User: The target is translation initiation factor IF-1 from Porphyromonas gingivalis.

Target sequence: MSKQTAIEQDGVILEALSNAMFKVELQNGHVITAHISGKMRMHYIKILPGDKVKVEMSPYDLTKGRISFRYK

Starting nanobody, numbered sequentially: QVQLQESGGGLVQPGGSLRLSCAASGFTSDNYLMNWVRQAPGEGREWVSSIVLLNGNIYYADSVKGRFTIARDNVKNTLYLLMDSLKSDDTAVYYCARDKIRYSGRGRGGSSWGQGTQVTVSS

Predicted starting complex, target first:
Amino acid sequence: MSKQTAIEQDGVILEALSNAMFKVELQNGHVITAHISGKMRMHYIKILPGDKVKVEMSPYDLTKGRISFRYK
Amino acid sequence: QVQLQESGGGLVQPGGSLRLSCAASGFTSDNYLMNWVRQAPGEGREWVSSIVLLNGNIYYADSVKGRFTIARDNVKNTLYLLMDSLKSDDTAVYYCARDKIRYSGRGRGGSSWGQGTQVTVSS
Repeated sequence: MSKQTAIEQDGVILEALSNAMFKVELQNGHVITAHISGKMRMHYIKILPGDKVKVEMSPYDLTKGRISFRYK
Repeated sequence: QVQLQESGGGLVQPGGSLRLSCAASGFTSDNYLMNWVRQAPGEGREWVSSIVLLNGNIYYADSVKGRFTIARDNVKNTLYLLMDSLKSDDTAVYYCARDKIRYSGRGRGGSSWGQGTQVTVSS
């Protein structure tokens, strides 16, 4: 994923998967697989089903994303 | 101000076809993701298809793969959804949505949505 380009979407965590991966339903109804960012992992941010998140996706692969922020 | 306007919906029998159109101002750059999203009464939004204008990559939901085709016409600034082999569970309001692609740490992302066009598939 290029650090210079991203598609940002809000979404909601549907379920936790293995290896810090999550199913996320984006606000347009698209369900993707996303991993938490290294920054969030280093700060021990816990992600639970129902949490609202911001996801960054590469324009080169819309099926995957990176969770960059957890709202409240 | 940018607006998205969908058209082409209607009543059609199962097995029928429709072509939806989304007229939009501002297709002057490649920095948008264009989407079709549908919503049946009392249901949540269901993503249908996307095209990334930057590179032309196209994505479909499994429920429509092989039956629907997304396309664009840059001269007319129009996005299309060609729907074939329609089924009753394709009945929904279909929305066109545009998401801005941003460079990391610069600018603001955002989504614009049209008002929707009704597609009804019934005998």

Model: Every structure and outcome here reflects a computed prediction of the interface, not a laboratory measurement.

User: Round 1 changes the binder's Asn55 to Val and Tyr59 to Leu. In CDR2, Asn55 hydrogen-bonds to the target's Pro59 backbone and touches its Tyr60, while Tyr59 rests on target Leu62 and Thr63. What happens?

Model: Predicted binding is essentially unchanged, so the starting design stays. Both new side chains keep those partners, and binder Asn57 takes over the backbone bond, perhaps compensating. Hydrogen bonds to target Gln9 and the Gln27 backbone are lost.

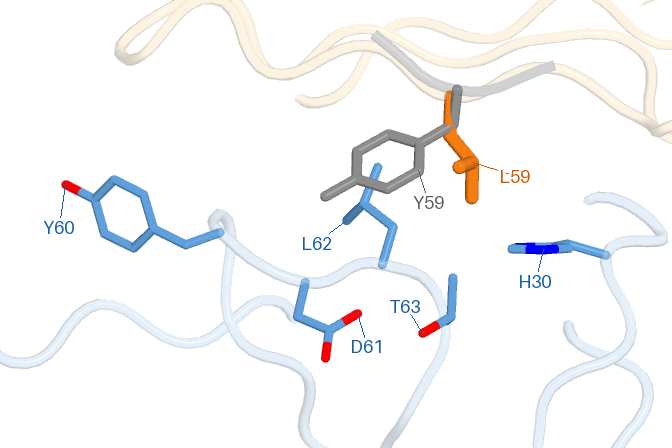
Tyr59 to Leu near target Leu62 and Thr63, with the old side chain gray, the new one orange and target residues blue. Each close-up shows one of several predicted models, with close polar atoms joined by dashes; the text counts only contacts that most of the models share.

User: Round 2 tries Leu33 to Ile in CDR1 and Val52 to Asn in CDR2. Both old residues contact target Leu62; Leu33 also meets the target's Ile7, and Val52 its Pro59.

Model: This scores far below the start, with no reliable binding pose. A polar asparagine probably suits this hydrophobic patch poorly, though either substitution could be responsible.

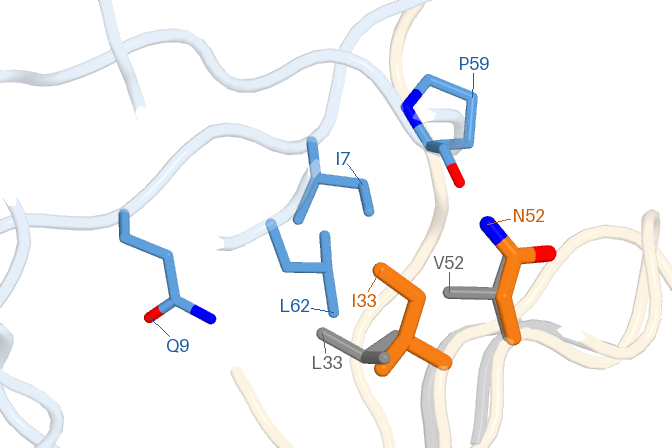
Leu33 to Ile and Val52 to Asn, overlaid on the earlier pose near target Ile7, Pro59 and Leu62.

User: In round 3, what about Tyr103 to Glu? That CDR3 ring lies against target Thr5.

Model: Predicted binding is improved, making this the best design so far. Glu103 only grazes target Gln4 and Thr5. Binder Ile101 gains contact with target Pro59, while binder Arg102 loses its salt bridge to target Glu56. The loop may settle differently, but the contacts offer no clear explanation.

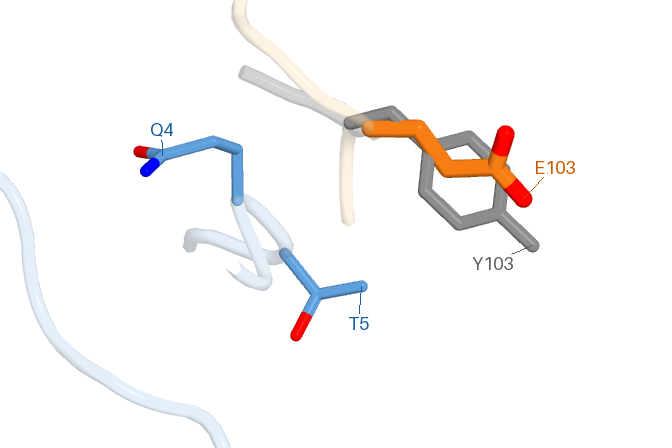
Tyr103 to Glu beside target Gln4 and Thr5.

User: Keeping Glu103, round 4 adds Val52 to Leu and Asn57 to Tyr in CDR2. Val52 sits against target Pro59 and Leu62, and Asn57 skims target Pro59 and Tyr60.

Model: The variant is expected to be a far weaker binder and cannot be placed confidently. Both side chains grow, so crowding is plausible.

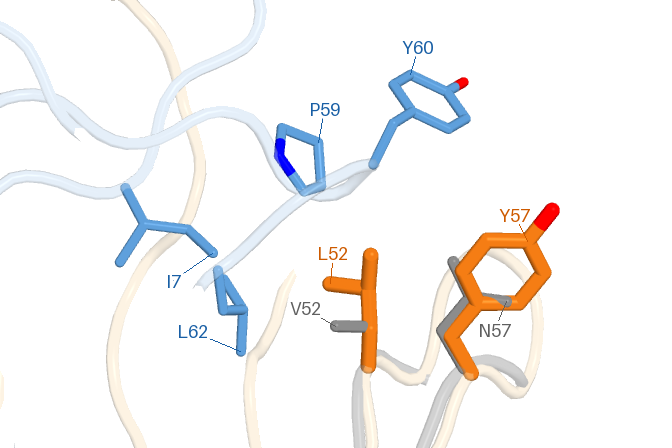
Val52 to Leu and Asn57 to Tyr, overlaid on the earlier pose near target Pro59, Tyr60 and Leu62.

User: Round 5 pairs Leu54 to Ile in CDR2 with Ser111 to Gln in CDR3. Leu54 brushes target Pro59 and Tyr60, and Ser111 brushes target Gln27.

Model: It scores below the best design so far. Ile54 grazes only target Pro59, Gln111 hydrogen-bonds to target Gln27, and binder Glu103 reaches target Lys3. These contacts don't explain the decline.

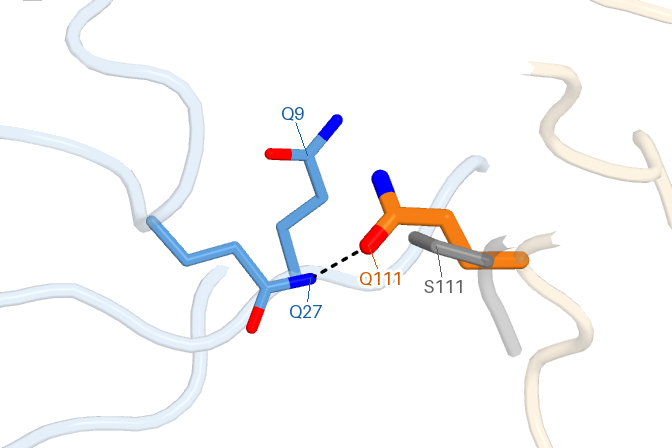
Ser111 to Gln near target Gln9 and Gln27.

User: Round 6 makes Asp99 to Lys and Glu103 to Asp in CDR3. Asp99 hydrogen-bonds to target Gln9, while Glu103 lightly touches target Gln4 and Thr5.

Model: Predicted binding is sharply reduced, and the pose is uncertain. A longer, oppositely charged residue at 99 may disrupt that hydrogen bond, although its effect isn't isolated.

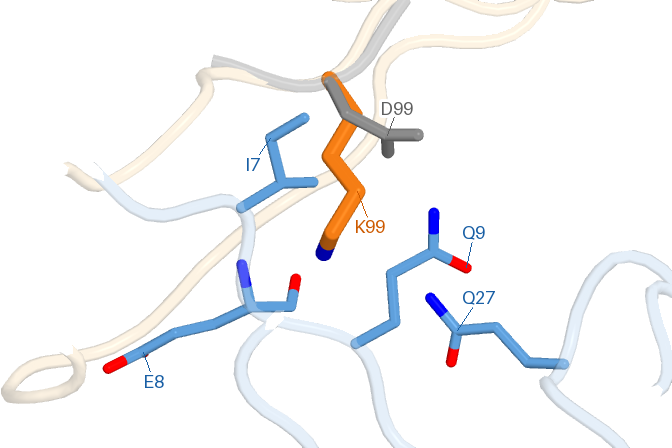
Asp99 to Lys, overlaid on the earlier pose near target Gln9 and Gln27.

User: How about Leu33 to Ile with Asp99 to Gln in round 7? Leu33 contacts target Ile7 and Leu62, and Asp99 bonds to target Gln9.

Model: The pair scores far below the best design so far, without a dependable pose. Altered branching at 33 or lost charge at 99 could each spoil the fit.

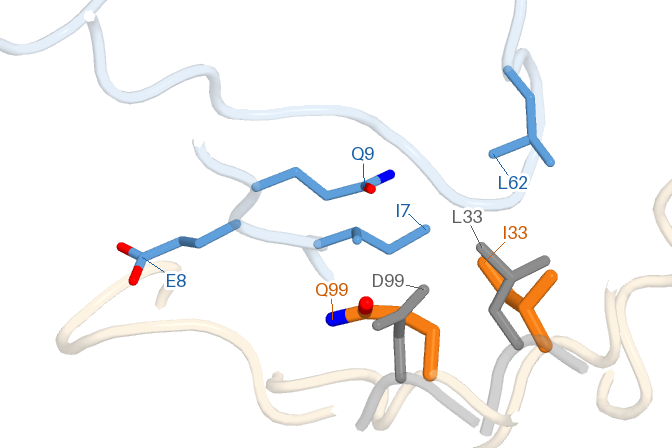
Leu33 to Ile and Asp99 to Gln near target Ile7, Gln9 and Leu62.

User: Round 8 tries Arg102 to Asn and Ser111 to Leu. In CDR3, Arg102 pairs backbones with target Ala6 and forms a salt bridge to target Glu8; Ser111 skims target Gln27.

Model: A much weaker binder is expected, and no trustworthy pose emerges. Removing the positive charge beside the target's glutamate is a likely contributor.

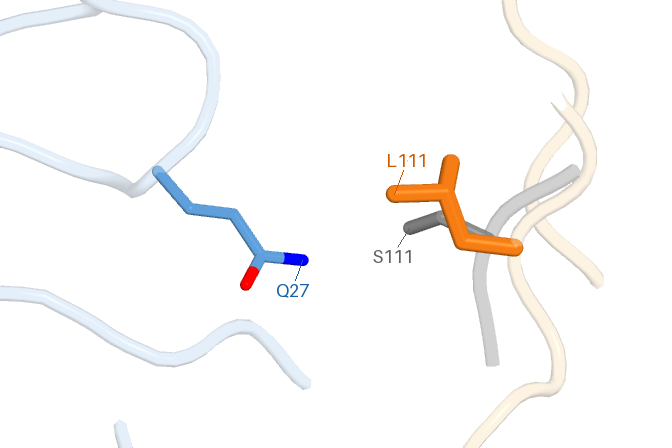
Ser111 to Leu, overlaid on the earlier pose beside target Gln27.

User: Round 9 brings Ser50 to Thr and Tyr59 to Arg in CDR2. Ser50 just reaches target Leu62, while Tyr59 bonds to that residue's backbone and lies against it and target Thr63.

Model: Predicted binding is greatly reduced, leaving the new contacts uncertain. Threonine might crowd the interface, or arginine's charge might sit badly beside the target's leucine.

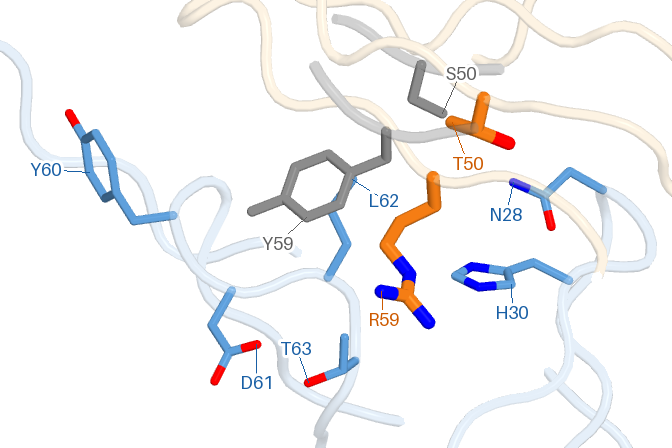
Ser50 to Thr and Tyr59 to Arg near target His30, Leu62 and Thr63.

User: Round 10 makes Glu103 to Ile and Gly105 to Ser in CDR3. Glu103 grazes target Gln4 and Thr5, and Gly105 has no consistent partner.

Model: This scores above the best design so far, and both substitutions carry forward. Ile103 keeps those light contacts, Ser105 brushes target Gln4, and binder Arg102 regains its salt bridge to target Glu56. Replacing glycine may steady the loop, but neither substitution can be credited alone.

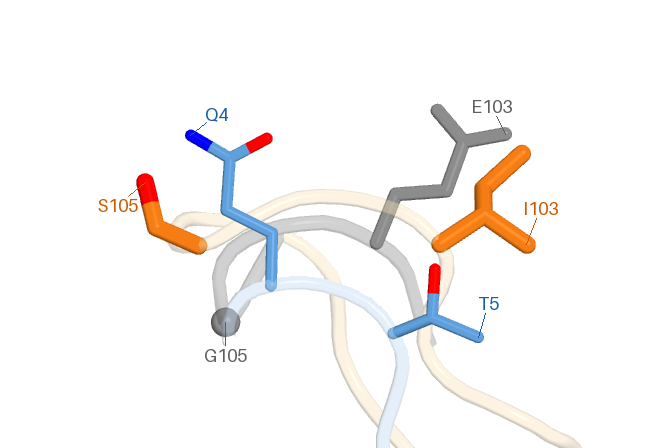
Glu103 to Ile and Gly105 to Ser beside target Gln4 and Thr5.

User: Round 11 tries Asn55 to Leu and Arg102 to Tyr. Asn55 bonds to the target's Pro59 backbone and touches its Tyr60. Arg102 holds target Ala6 and forms salt bridges to target Glu8 and Glu56.

Model: It is expected to be a far weaker binder. Leu55 rests on target Pro59 and Tyr60, while binder Leu54 loses its packing against that proline. Tyr102 keeps only the backbone bond to target Ala6, so the missing salt bridges probably matter.

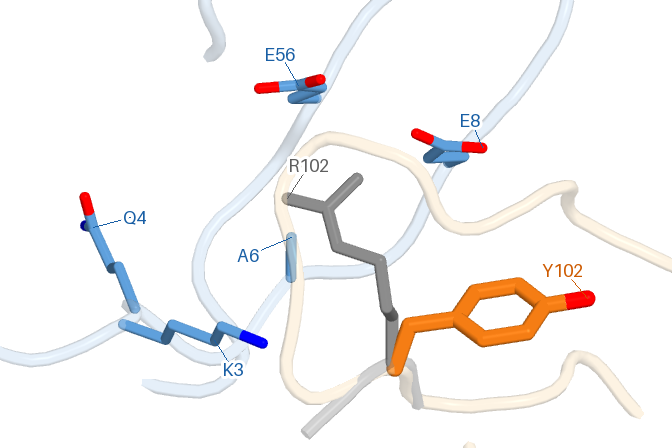
Arg102 to Tyr near target Ala6, Glu8 and Glu56.

User: What of round 12, Ile103 to Gln and Ser104 to Tyr? Both CDR3 residues skim target Gln4, and Ile103 also skims target Thr5.

Model: Predicted binding is reduced. Tyr104 leans on target Gln4, while Gln103 retains only a faint contact with that residue. The added bulk may distort the loop, though the cause is unclear.

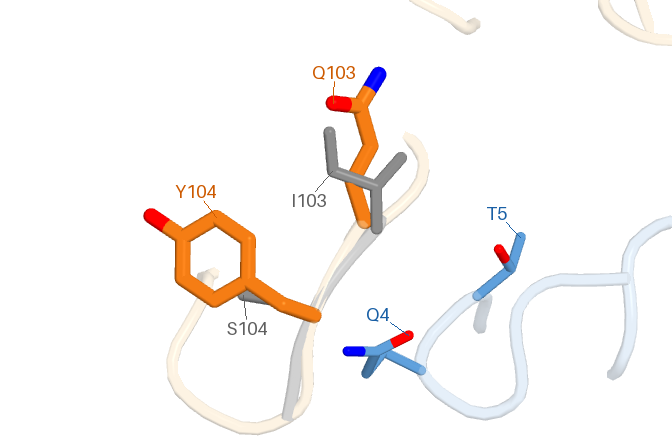
Ile103 to Gln and Ser104 to Tyr beside target Gln4 and Thr5.

User: Round 13 combines Ile103 to Tyr and Gly110 to Ser in CDR3. Ile103 brushes target Gln4 and Thr5, and Gly110 makes no lasting target contact.

Model: A stronger binder is expected, and it becomes the best design so far. Tyr103 lies against target Thr5, Ser110 still lacks a steady partner, and binder Asn55 loses its packing with target Tyr60. Since glutamate earlier scores above tyrosine at 103, serine's influence on loop shape may contribute, but it isn't tested alone.

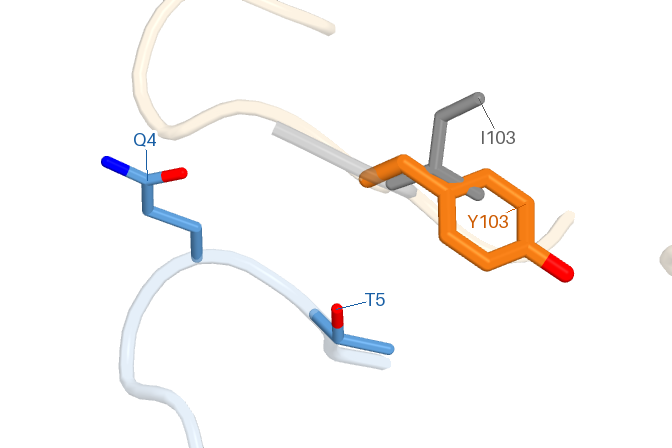
Ile103 to Tyr beside target Gln4 and Thr5.

User: Round 14 makes Arg102 to Asn and Ser104 to Tyr. Arg102 now bonds to the backbone of target Lys3, Gln4 and Ala6, besides bridging to target Glu8 and Glu56. Ser104 pairs backbones with target Gln4.

Model: The result scores far below the best design so far, with no convincing pose. Short, neutral asparagine cannot form those salt bridges, and tyrosine may add strain.

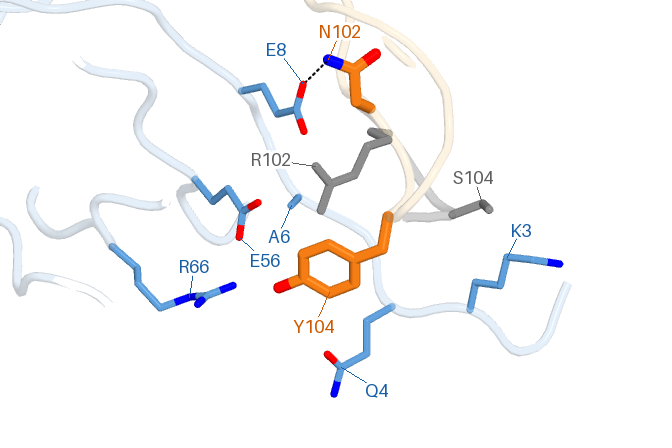
Arg102 to Asn and Ser104 to Tyr near target Gln4, Glu8 and Glu56.

User: Round 15 tries Val52 to Tyr and Ile101 to Tyr. Val52 contacts target Pro59 and Leu62, while Ile101 in CDR3 contacts target Ile7 and Pro59.

Model: Predicted binding is heavily reduced, and the placement is unreliable. This hydrophobic patch probably lacks room for one or both rings.

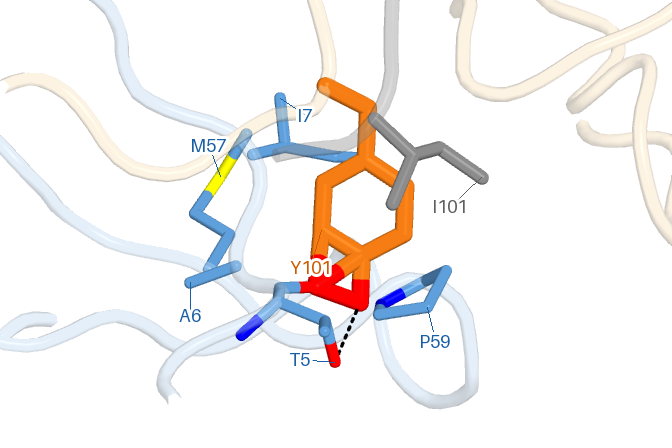
Ile101 to Tyr near target Ile7 and Pro59.

User: Round 16 is Arg102 to Gly alone, at the residue gripping the target's N-terminal backbone, Glu8 and Glu56. How does it fare?

Model: It scores far below the best design so far. Gly102 keeps just the backbone bond to target Ala6, and binder Tyr103 loses its packing with target Thr5. New contacts, including binder Arg108 with target Tyr71, don't compensate. This isolates the arginine's importance, probably through charge pairing, though glycine may also loosen the loop.

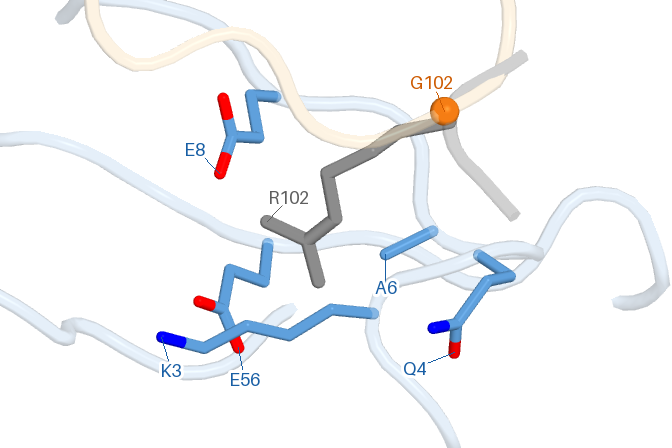
Arg102 to Gly near target Ala6, Glu8 and Glu56.

User: And Ser50 to Lys in round 17? The serine only grazes target Leu62.

Model: This is expected to be a much weaker binder, with no credible pose. The serine probably occupies a space too tight for a long, charged side chain.

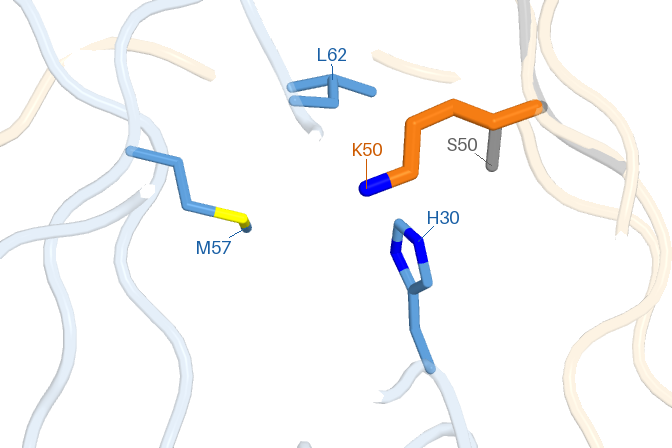
Ser50 to Lys, overlaid on the earlier pose near target His30, Met57 and Leu62.

User: Round 18 pairs Leu54 to Tyr with Arg102 to Ala. Leu54 rests on target Pro59 and Tyr60, and Arg102 holds the target's N-terminal backbone and both glutamates.

Model: Predicted binding is steeply reduced, and the pose is unresolved. Losing arginine could suffice, so this says little about tyrosine at 54.

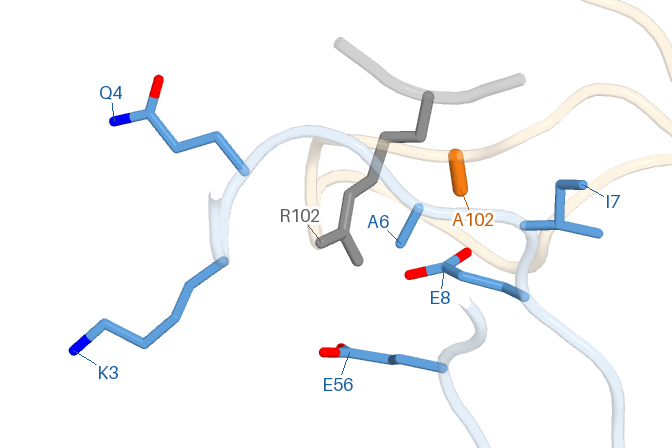
Arg102 to Ala, overlaid on the earlier pose near target Ala6, Glu8 and Glu56.

User: Round 19 makes Asn35 to Gln and Arg102 to Asn. Asn35 in CDR1 brushes target Asn28, and Arg102 has the same backbone and glutamate partners.

Model: It scores far below the best design so far. Gln35 hydrogen-bonds to target Asn28, but Asn102 retains only the backbone bond to target Ala6, and binder Leu33 slips from target Leu62. The lost salt bridges again seem the likeliest cause.

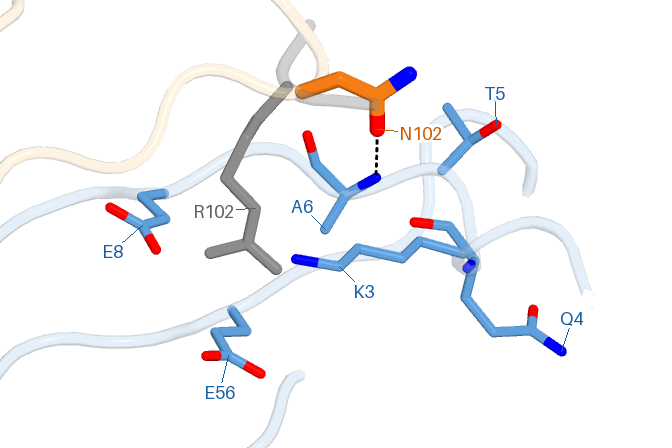
Arg102 to Asn near target Ala6, Glu8 and Glu56.

User: Which design is best overall?

Model: The design from round 13: QVQLQESGGGLVQPGGSLRLSCAASGFTSDNYLMNWVRQAPGEGREWVSSIVLLNGNIYYADSVKGRFTIARDNVKNTLYLLMDSLKSDDTAVYYCARDKIRYSSRGRGSSSWGQGTQVTVSS

It scores far above the start, with moderate confidence in its predicted interface. Position 103 is tyrosine again, so the only net substitutions are Gly105 to Ser and Gly110 to Ser. Neither serine is a major contact, suggesting that they help by shaping CDR3, where Gly109 now makes a backbone hydrogen bond to target Glu8.

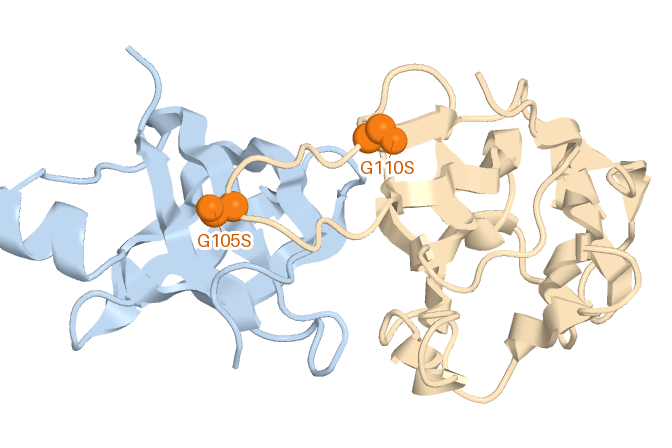
The whole final complex, with the target pale blue, the binder pale orange and side chains that differ from the start as orange spheres.

User: What does this target want from a binder?

Model: The predictions most clearly favor arginine at binder position 102, long and positive enough to pair with target Glu8 and Glu56. They also favor aliphatic Leu33, Val52, Leu54 and Ile101 around target Ile7, Pro59 and Leu62, and Asp99 as a hydrogen-bond partner for target Gln9, although that evidence comes from paired substitutions. Binder Tyr59 covers target Leu62 and Thr63, where leucine also appears tolerable. Framework Val37, Arg45, Trp47 and Trp113 engage the target's Gln27 to His30 stretch, but are never varied.

Within the binder's CDR3, the predictions favor serines at 105 and 110 together, while 103 accepts quite different side chains. They argue against replacing Arg102 or putting lysine at 50 and, less directly, against enlarging residues 52, 101 or 104.